# Molecular recognition of ribosomal protein uS10 by a nanobody

The target was the bacterial small ribosomal subunit protein uS10.

Target sequence: MTEQKAKSSKTSSEEAKKQKELTEIKIKLKSYDSRLLDQSVKKIFEIVKETGSKFCGPIPLPTKKEVFTIIRSPHVDKASREQFERRTHKRLIIIKNLKNETIQKLKRFVIPSGVELRIYL

Starting nanobody sequence: QLQLVESGGGLVQPGGSLRLSCEASGFTSSNYFRYWYRQAPGKQRELVAFIRSDGITEYADSVKGRFTISRDNAKNTVYLQMNSLRPEDTAIYYCVTGEWLGGRLRFYWGKGTPVTVSS

Predicted starting complex, target first:
Amino acid sequence: MTEQKAKSSKTSSEEAKKQKELTEIKIKLKSYDSRLLDQSVKKIFEIVKETGSKFCGPIPLPTKKEVFTIIRSPHVDKASREQFERRTHKRLIIIKNLKNETIQKLKRFVIPSGVELRIYL
Amino acid sequence: QLQLVESGGGLVQPGGSLRLSCEASGFTSSNYFRYWYRQAPGKQRELVAFIRSDGITEYADSVKGRFTISRDNAKNTVYLQMNSLRPEDTAIYYCVTGEWLGGRLRFYWGKGTPVTVSS
Repeated sequence: MTEQKAKSSKTSSEEAKKQKELTEIKIKLKSYDSRLLDQSVKKIFEIVKETGSKFCGPIPLPTKKEVFTIIRSPHVDKASREQFERRTHKRLIIIKNLKNETIQKLKRFVIPSGVELRIYL
Repeated sequence: QLQLVESGGGLVQPGGSLRLSCEASGFTSSNYFRYWYRQAPGKQRELVAFIRSDGITEYADSVKGRFTISRDNAKNTVYLQMNSLRPEDTAIYYCVTGEWLGGRLRFYWGKGTPVTVSS
């Protein structure tokens, strides 16, 4: 009796996890240009709402900051060095209750050439 | 001026509960997103819970079933009820508000409220 309840509970948890994987996706977007990034996020939001899937997010992820030192003179001189920053902005979107219409419209969605998109989970 | 004020952090024993509050002032949009993030020492900030103006919520897997996010629109306040606390929940908890402004997302971070879970 107790062992069967534990197995049944364990099996139900595994089925819930599988259903989540079948009807839920995560989209991670990255860009050096926060304007392009947020425009892409907004377009995805509109597509998901129009097609009836559940849009969860947008979730801001930590910004990656890179600092570069550039020497503008052929002579190495600390006074002639400049530092530049590049920031990678990131957003996470979770789409639940994913419907076929949403998939079809997302496949047709044209990602701007400054935005990297990864789909997982 | 836009302000987010967290409160309710402190020291608590494992298995205990805390309720965090975050009051927002200076915001004029009703179409904003509310988040709780946390940062443990030596780790990156991570999402704990999210609530949107239409009531949609999401939780990190590590806190599902133990934490509940809620909001009180009359007080412009979001809450995080943390139950069954564990030592690994020890972190600084940040309130974050996001909103659409002219097709852009803008995010505002609170100063954080520390939570320590230890016996």

Every structure and outcome described here was predicted, and none rests on a measurement.

## CDR3 and the neighbouring binder loops

The first variant carried F33Y/R104A/L105Y/F107G. In the starting design, binder F33 lay against target P58, F107 against target P60, and R104 beside the similarly charged target R35. Binder L105 touched target D38 and P58, and its backbone hydrogen-bonded to D38.

As the predictions had it, this set was a large loss for binding relative to the reference, meaning the best design so far, here the starting one. No reliable bound arrangement emerged. Removing the ring at position 107 may have uncovered target P60, but no single replacement could be blamed.

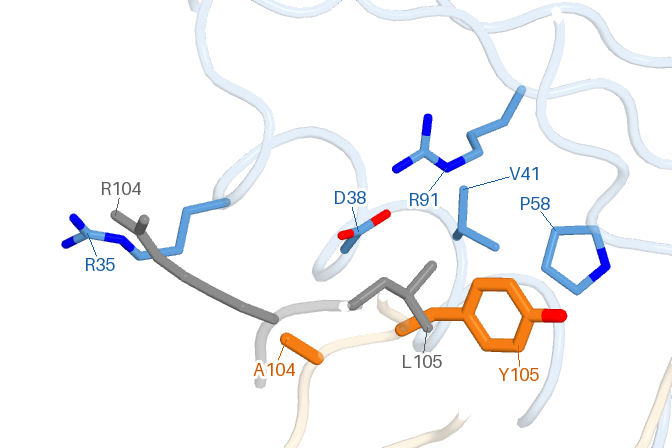
Binder L105Y and R104A are shown near target R35, D38 and P58, with old side chains gray, new ones orange and target residues blue. These views use one predicted model apiece and draw its polar contacts as dashes; only those that persist from model to model count as bonds in the text.

In Y35W/R52K/W100V/L105V, binder L105 changed again. Binder Y35 had lain along target P58, I59 and P60 and hydrogen-bonded to the P58 backbone, R52 had bonded to the backbone of target F55, and W100 had rested on target V41 and K42. The combination amounted to a steep downgrade in predicted binding. The variant could not be placed with confidence, so its contacts offered no explanation.

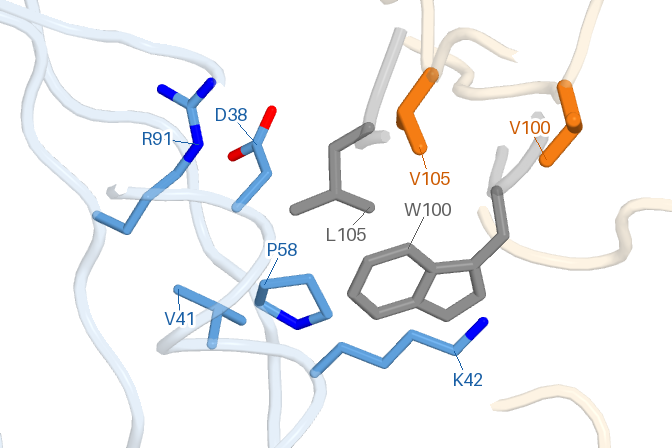
Binder L105V and W100V are laid onto the earlier design's pose beside target D38, V41, K42 and P58.

I56F/W100S/L105I/F107Y altered binder I56, which touched target K54, and the CDR3 residues that met target D38, V41, K42, P58 and P60. Introduced into the reference, it produced a large loss in computed binding. Its position on the target was uncertain. Serine offers little of tryptophan's nonpolar surface, which was one plausible cause among several.

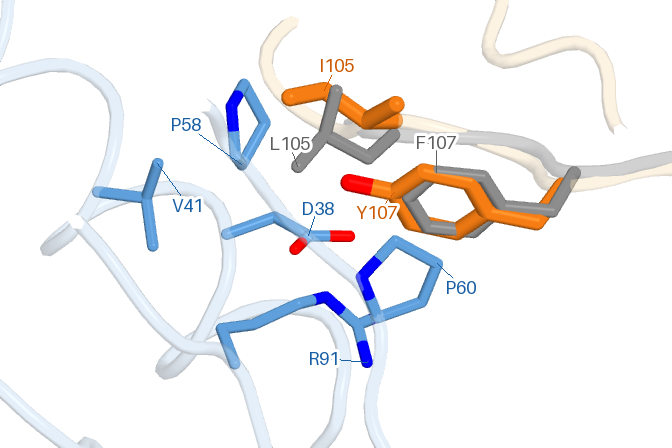
Binder L105I and F107Y appear with target D38, V41, P58 and P60.

F33V/W100L/G103F/L105R changed binder F33 and L105, both against target P58, W100 on the target's helix, and G103, which only grazed target D38, Q39 and K42. By the modelling, binding suffered heavily. No dependable complex was obtained. Smaller side chains in place of rings may have left gaps, and replacing glycine may have restricted the shape of CDR3.

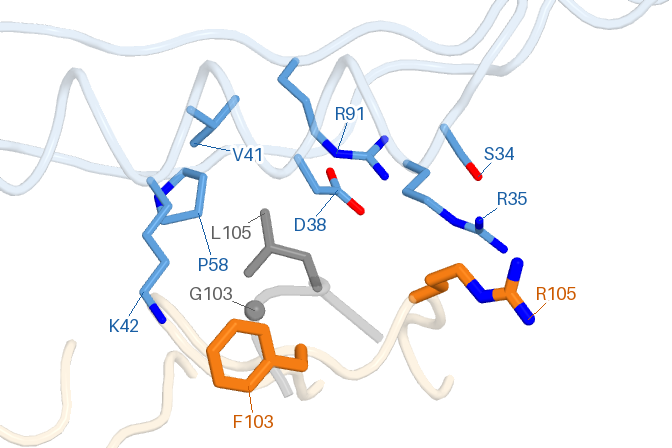
Binder L105R and G103F are superimposed on the earlier design's pose near target R35, D38, K42 and P58.

R52K/E58Y/W100Q/F107Y revisited the contacts with target F55, V41, K42 and P60. It also replaced binder E58, which touched target I94 and formed a salt bridge with target K96. This counted as a plain downgrade to predicted binding. The bound geometry remained unresolved, and the individual effects could not be separated.

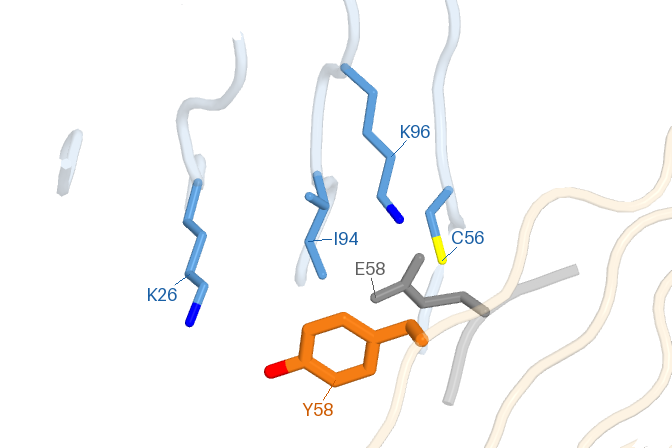
Binder E58Y is drawn with target K26, C56, I94 and K96.

Y35E/E58T/W100M/G103R replaced the binder's tyrosine along target P58–P60, its glutamate at target K96, and its tryptophan and glycine near target K42. Placed in the reference, these changes produced a severe loss in expected binding. No trustworthy placement was found. A carboxylate against prolines and isoleucine was probably costly, although it was never tested alone. The starting design remained the reference.

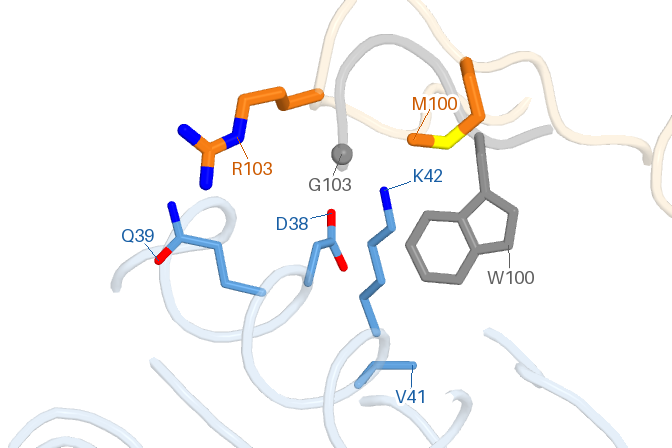
Binder G103R and W100M are overlaid on the earlier design's pose with target D38, Q39, V41 and K42.

## Along the target's K54–P60 loop

I56V shortened the binder's CDR2 side chain that leaned on target K54. In predicted terms it was a non-event for binding, and it was not retained. Valine still met K54 and also touched target C56, suggesting that a slightly smaller branched side chain could do the same work.

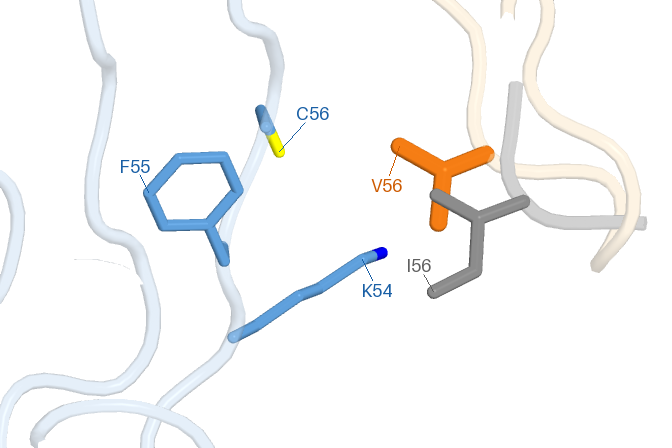
Binder I56V is shown beside target K54, F55 and C56.

Y35F removed only the hydroxyl from the CDR1 tyrosine that lay along target P58–P60 and hydrogen-bonded to the P58 backbone. It proved a major downgrade to modelled binding and was discarded. No convincing bound structure remained. Because phenylalanine keeps the ring, the likely cause was the missing hydrogen bond, which may have held the binder in register with the target's loop.

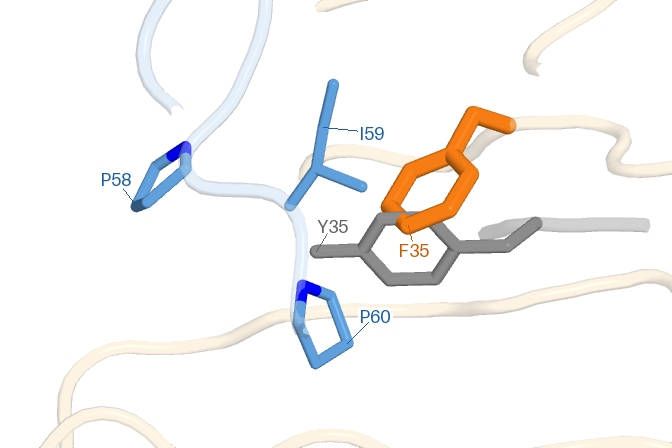
Binder Y35F is shown against target P58, I59 and P60.

R52N put a short, neutral amide in place of the CDR2 arginine that hydrogen-bonded to the backbone of target F55. Introduced into the reference, it produced a large gain in predicted binding, and this variant became the new reference.

Binder N52 only brushed F55, while binder E58 gained contact with target C56. These modest changes did not explain so large an effect. Possibly the long, positive arginine had been awkward to accommodate near a lysine-rich surface.

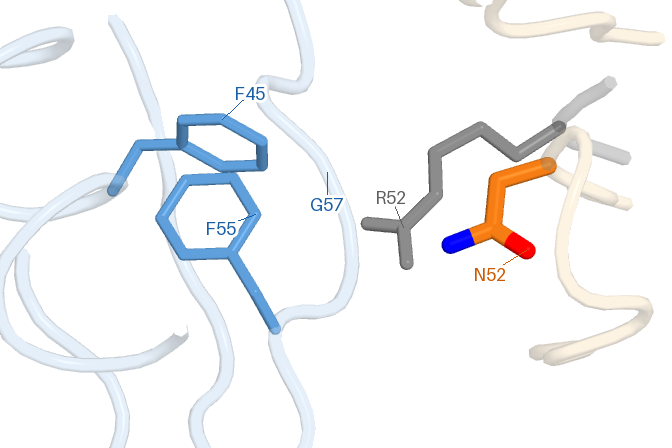
Binder R52N appears with target F45, F55 and G57.

F50L exchanged a CDR2 ring, which in the new reference rested on target C56 and G57, for a branched aliphatic group. Judged by the computation, it made little difference to binding and was not adopted. Leucine met target I59 instead, apparently trading one nonpolar contact for another of similar worth.

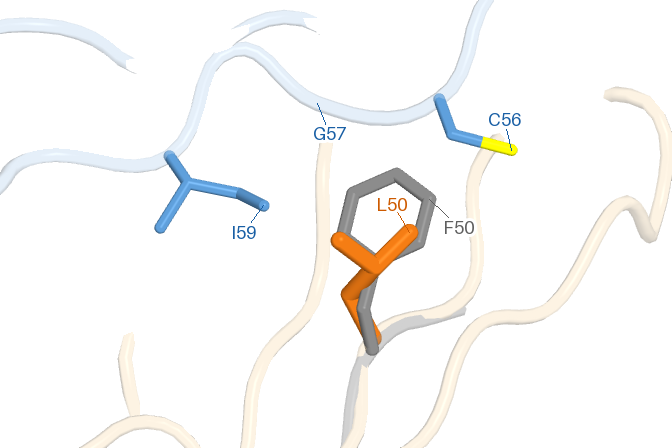
Binder F50L is drawn beside target C56, G57 and I59.

## The target's helix and the binder's CDR2 face

W100M replaced the CDR3 tryptophan that now spanned V41, K42 and F45 on the target's helix. The result was a sharp downgrade in predicted binding, so tryptophan stayed. Methionine kept only the K42 contact, although binder L105 now reached target V41. A broad, rigid indole can cover neighbouring helical turns, including the hydrocarbon stem of a lysine, and a slender, flexible chain evidently could not match it. The earlier variants lacking W100 were consistent with this reading.

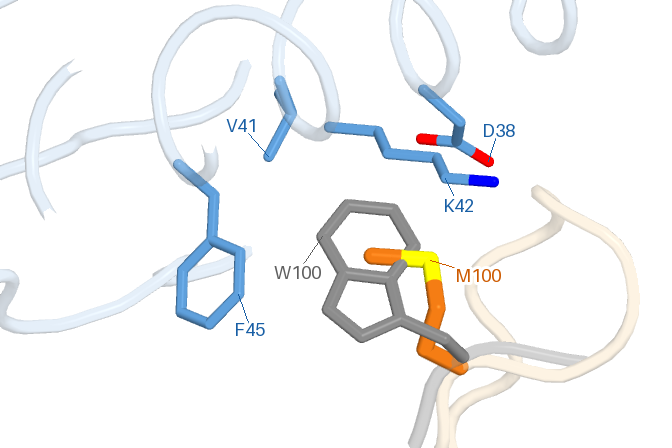
Binder W100M is shown with target D38, V41, K42 and F45.

F33Y/F50L/D54E/E58Y spanned CDR1 and CDR2. Binder F33 had touched target G57 and P58, F50 had touched target C56 and G57, and D54 had no lasting partner. Binder E58 had met target C56 and I94 while pairing with target K96. Brought into the reference, the set produced a clear gain in computed binding, and all four replacements were carried forward.

Binder Y33 added contact with target F55, and L50 lay against target C56 and I59. Binder E54, a methylene longer than aspartate, formed a salt bridge with target K49. Binder Y58 gave up the bridge to K96 and settled on target I59 and I94. Broader nonpolar packing and the new charge pair probably outweighed that sacrifice, but no replacement could be credited individually. F33Y and E58Y had both appeared in poorer variants, a reminder that a combination's result need not apply to each member.

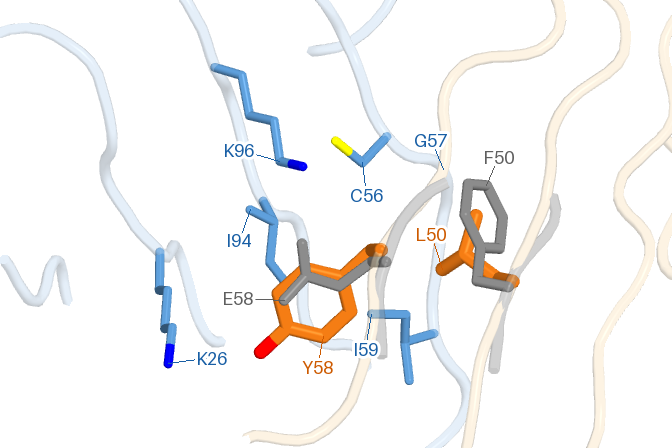
Binder E58Y and F50L appear among target C56, G57, I59, I94 and K96.

L50F/I56L/Y58E/R106E reverted binder L50, on target C56 and I59, and Y58, on target I59 and I94. It also changed binder I56, beside target K54, and R106, which had no persistent target contact. On the predicted evidence, this was a large loss for binding, and the reference stood.

Binder F50 and E58 recovered their former contacts, including the salt bridge to target K96, and L56 touched target K54, C56 and K96. However, neither reverted residue reached target I59, binder Y33 lost its packing with target F55, and framework Y37 lost its packing with target P60. A poorer fit along the target's loop seemed likely, though the charge reversal at binder position 106 could have acted indirectly.

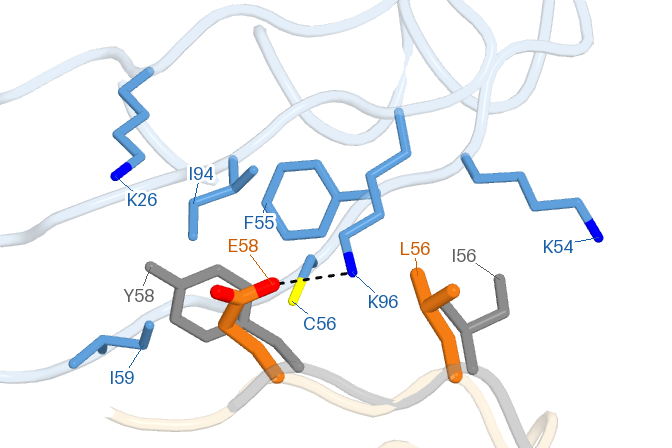
Binder Y58E and I56L are drawn with target K54, C56, I59, I94 and K96.

I56L was then made alone, moving the branch point of the binder side chain on target K54. It was best regarded as neutral for predicted binding and was not kept. Leucine preserved that contact, and binder F107 picked up target R91. Like valine, leucine seemed tolerated here, so it was unlikely to have caused the preceding loss by itself.

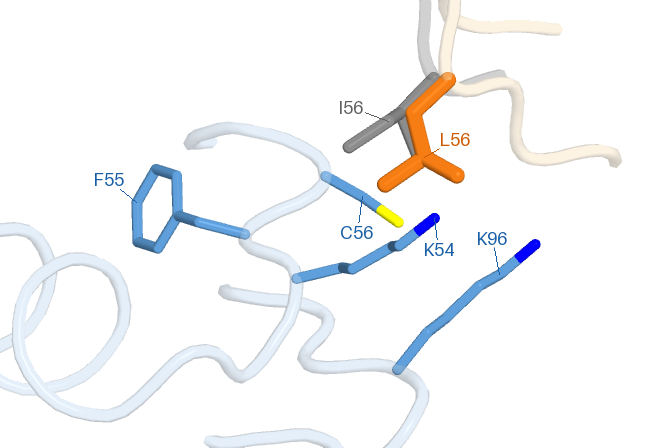
Binder I56L is shown near target K54, F55, C56 and K96.

## Beside target F55 and F45

N52Y enlarged the binder's asparagine, which in the current reference hydrogen-bonded to the backbone of target F55. Introduced there, it produced a large loss in modelled binding and was rejected. Tyrosine found no stable partner, binder Y33 parted from target F55, and framework Q44 parted from target P62. Together with the result for arginine, this suggested that the site suited a compact polar residue and that bulk disturbed the wider fit.

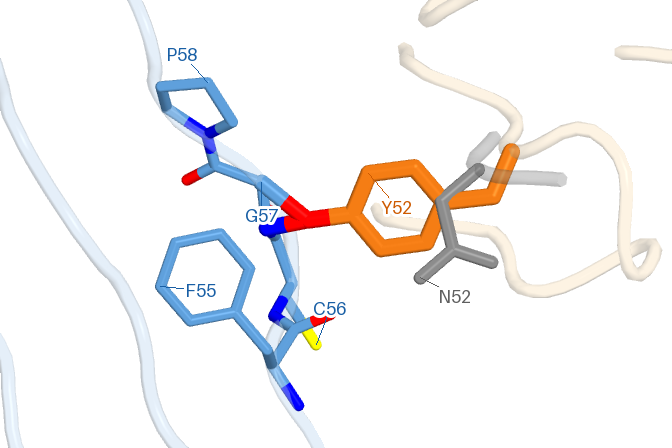
Binder N52Y appears beside target F55, C56, G57 and P58.

N31D placed a negative charge on a CDR1 residue that only skimmed target F45. As far as the predictions showed, it was a non-event for binding, and the reference was unchanged. Aspartate made the same glancing contact, as might be expected of a similarly shaped residue at the rim of the interface.

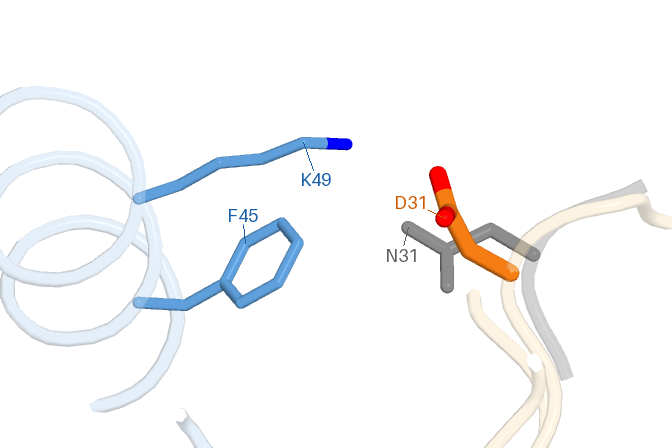
Binder N31D is drawn with target F45 and K49.

## The interface as a whole

The best design overall carried F33Y/F50L/R52N/D54E/E58Y. Its predicted binding was far better than that of the starting design, and its interface was modelled with confidence.

Final sequence: QLQLVESGGGLVQPGGSLRLSCEASGFTSSNYYRYWYRQAPGKQRELVALINSEGITYYADSVKGRFTISRDNAKNTVYLQMNSLRPEDTAIYYCVTGEWLGGRLRFYWGKGTPVTVSS

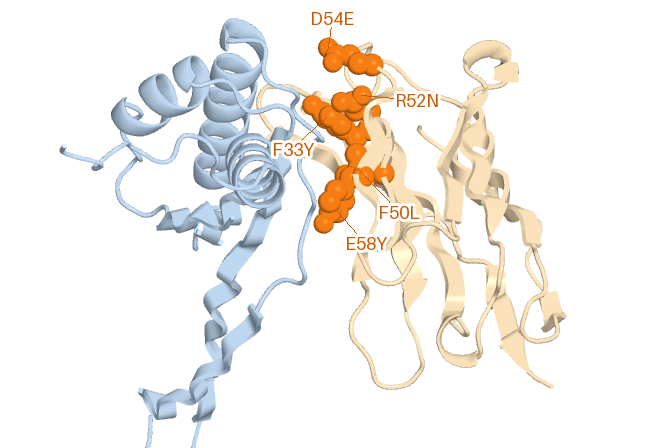
The whole final complex is shown with the target pale blue, the binder pale orange and the side chains that differ from the start as orange spheres.

The predictions favored a binder that covered the target's F55–P60 stretch with nonpolar surface while hydrogen-bonding to its backbone. Binder Y35, Y37 and N52 supplied those bonds, with Y33, L47, L50, Y58, L105 and F107 packed around them. On the target's helix, they favored the broad ring of binder W100, accompanied by a backbone bond from L105 to target D38. As a group, binder Y33, L50, Y58 and an E54 reaching target K49 were preferred even at the cost of the salt bridge to target K96.

Binder position 56 accepted isoleucine, valine or leucine, and position 31 either asparagine or aspartate. The predictions argued against removing the Y35 hydroxyl, shrinking W100 or placing a bulky residue at position 52. They also disfavored every combination tested that altered CDR3.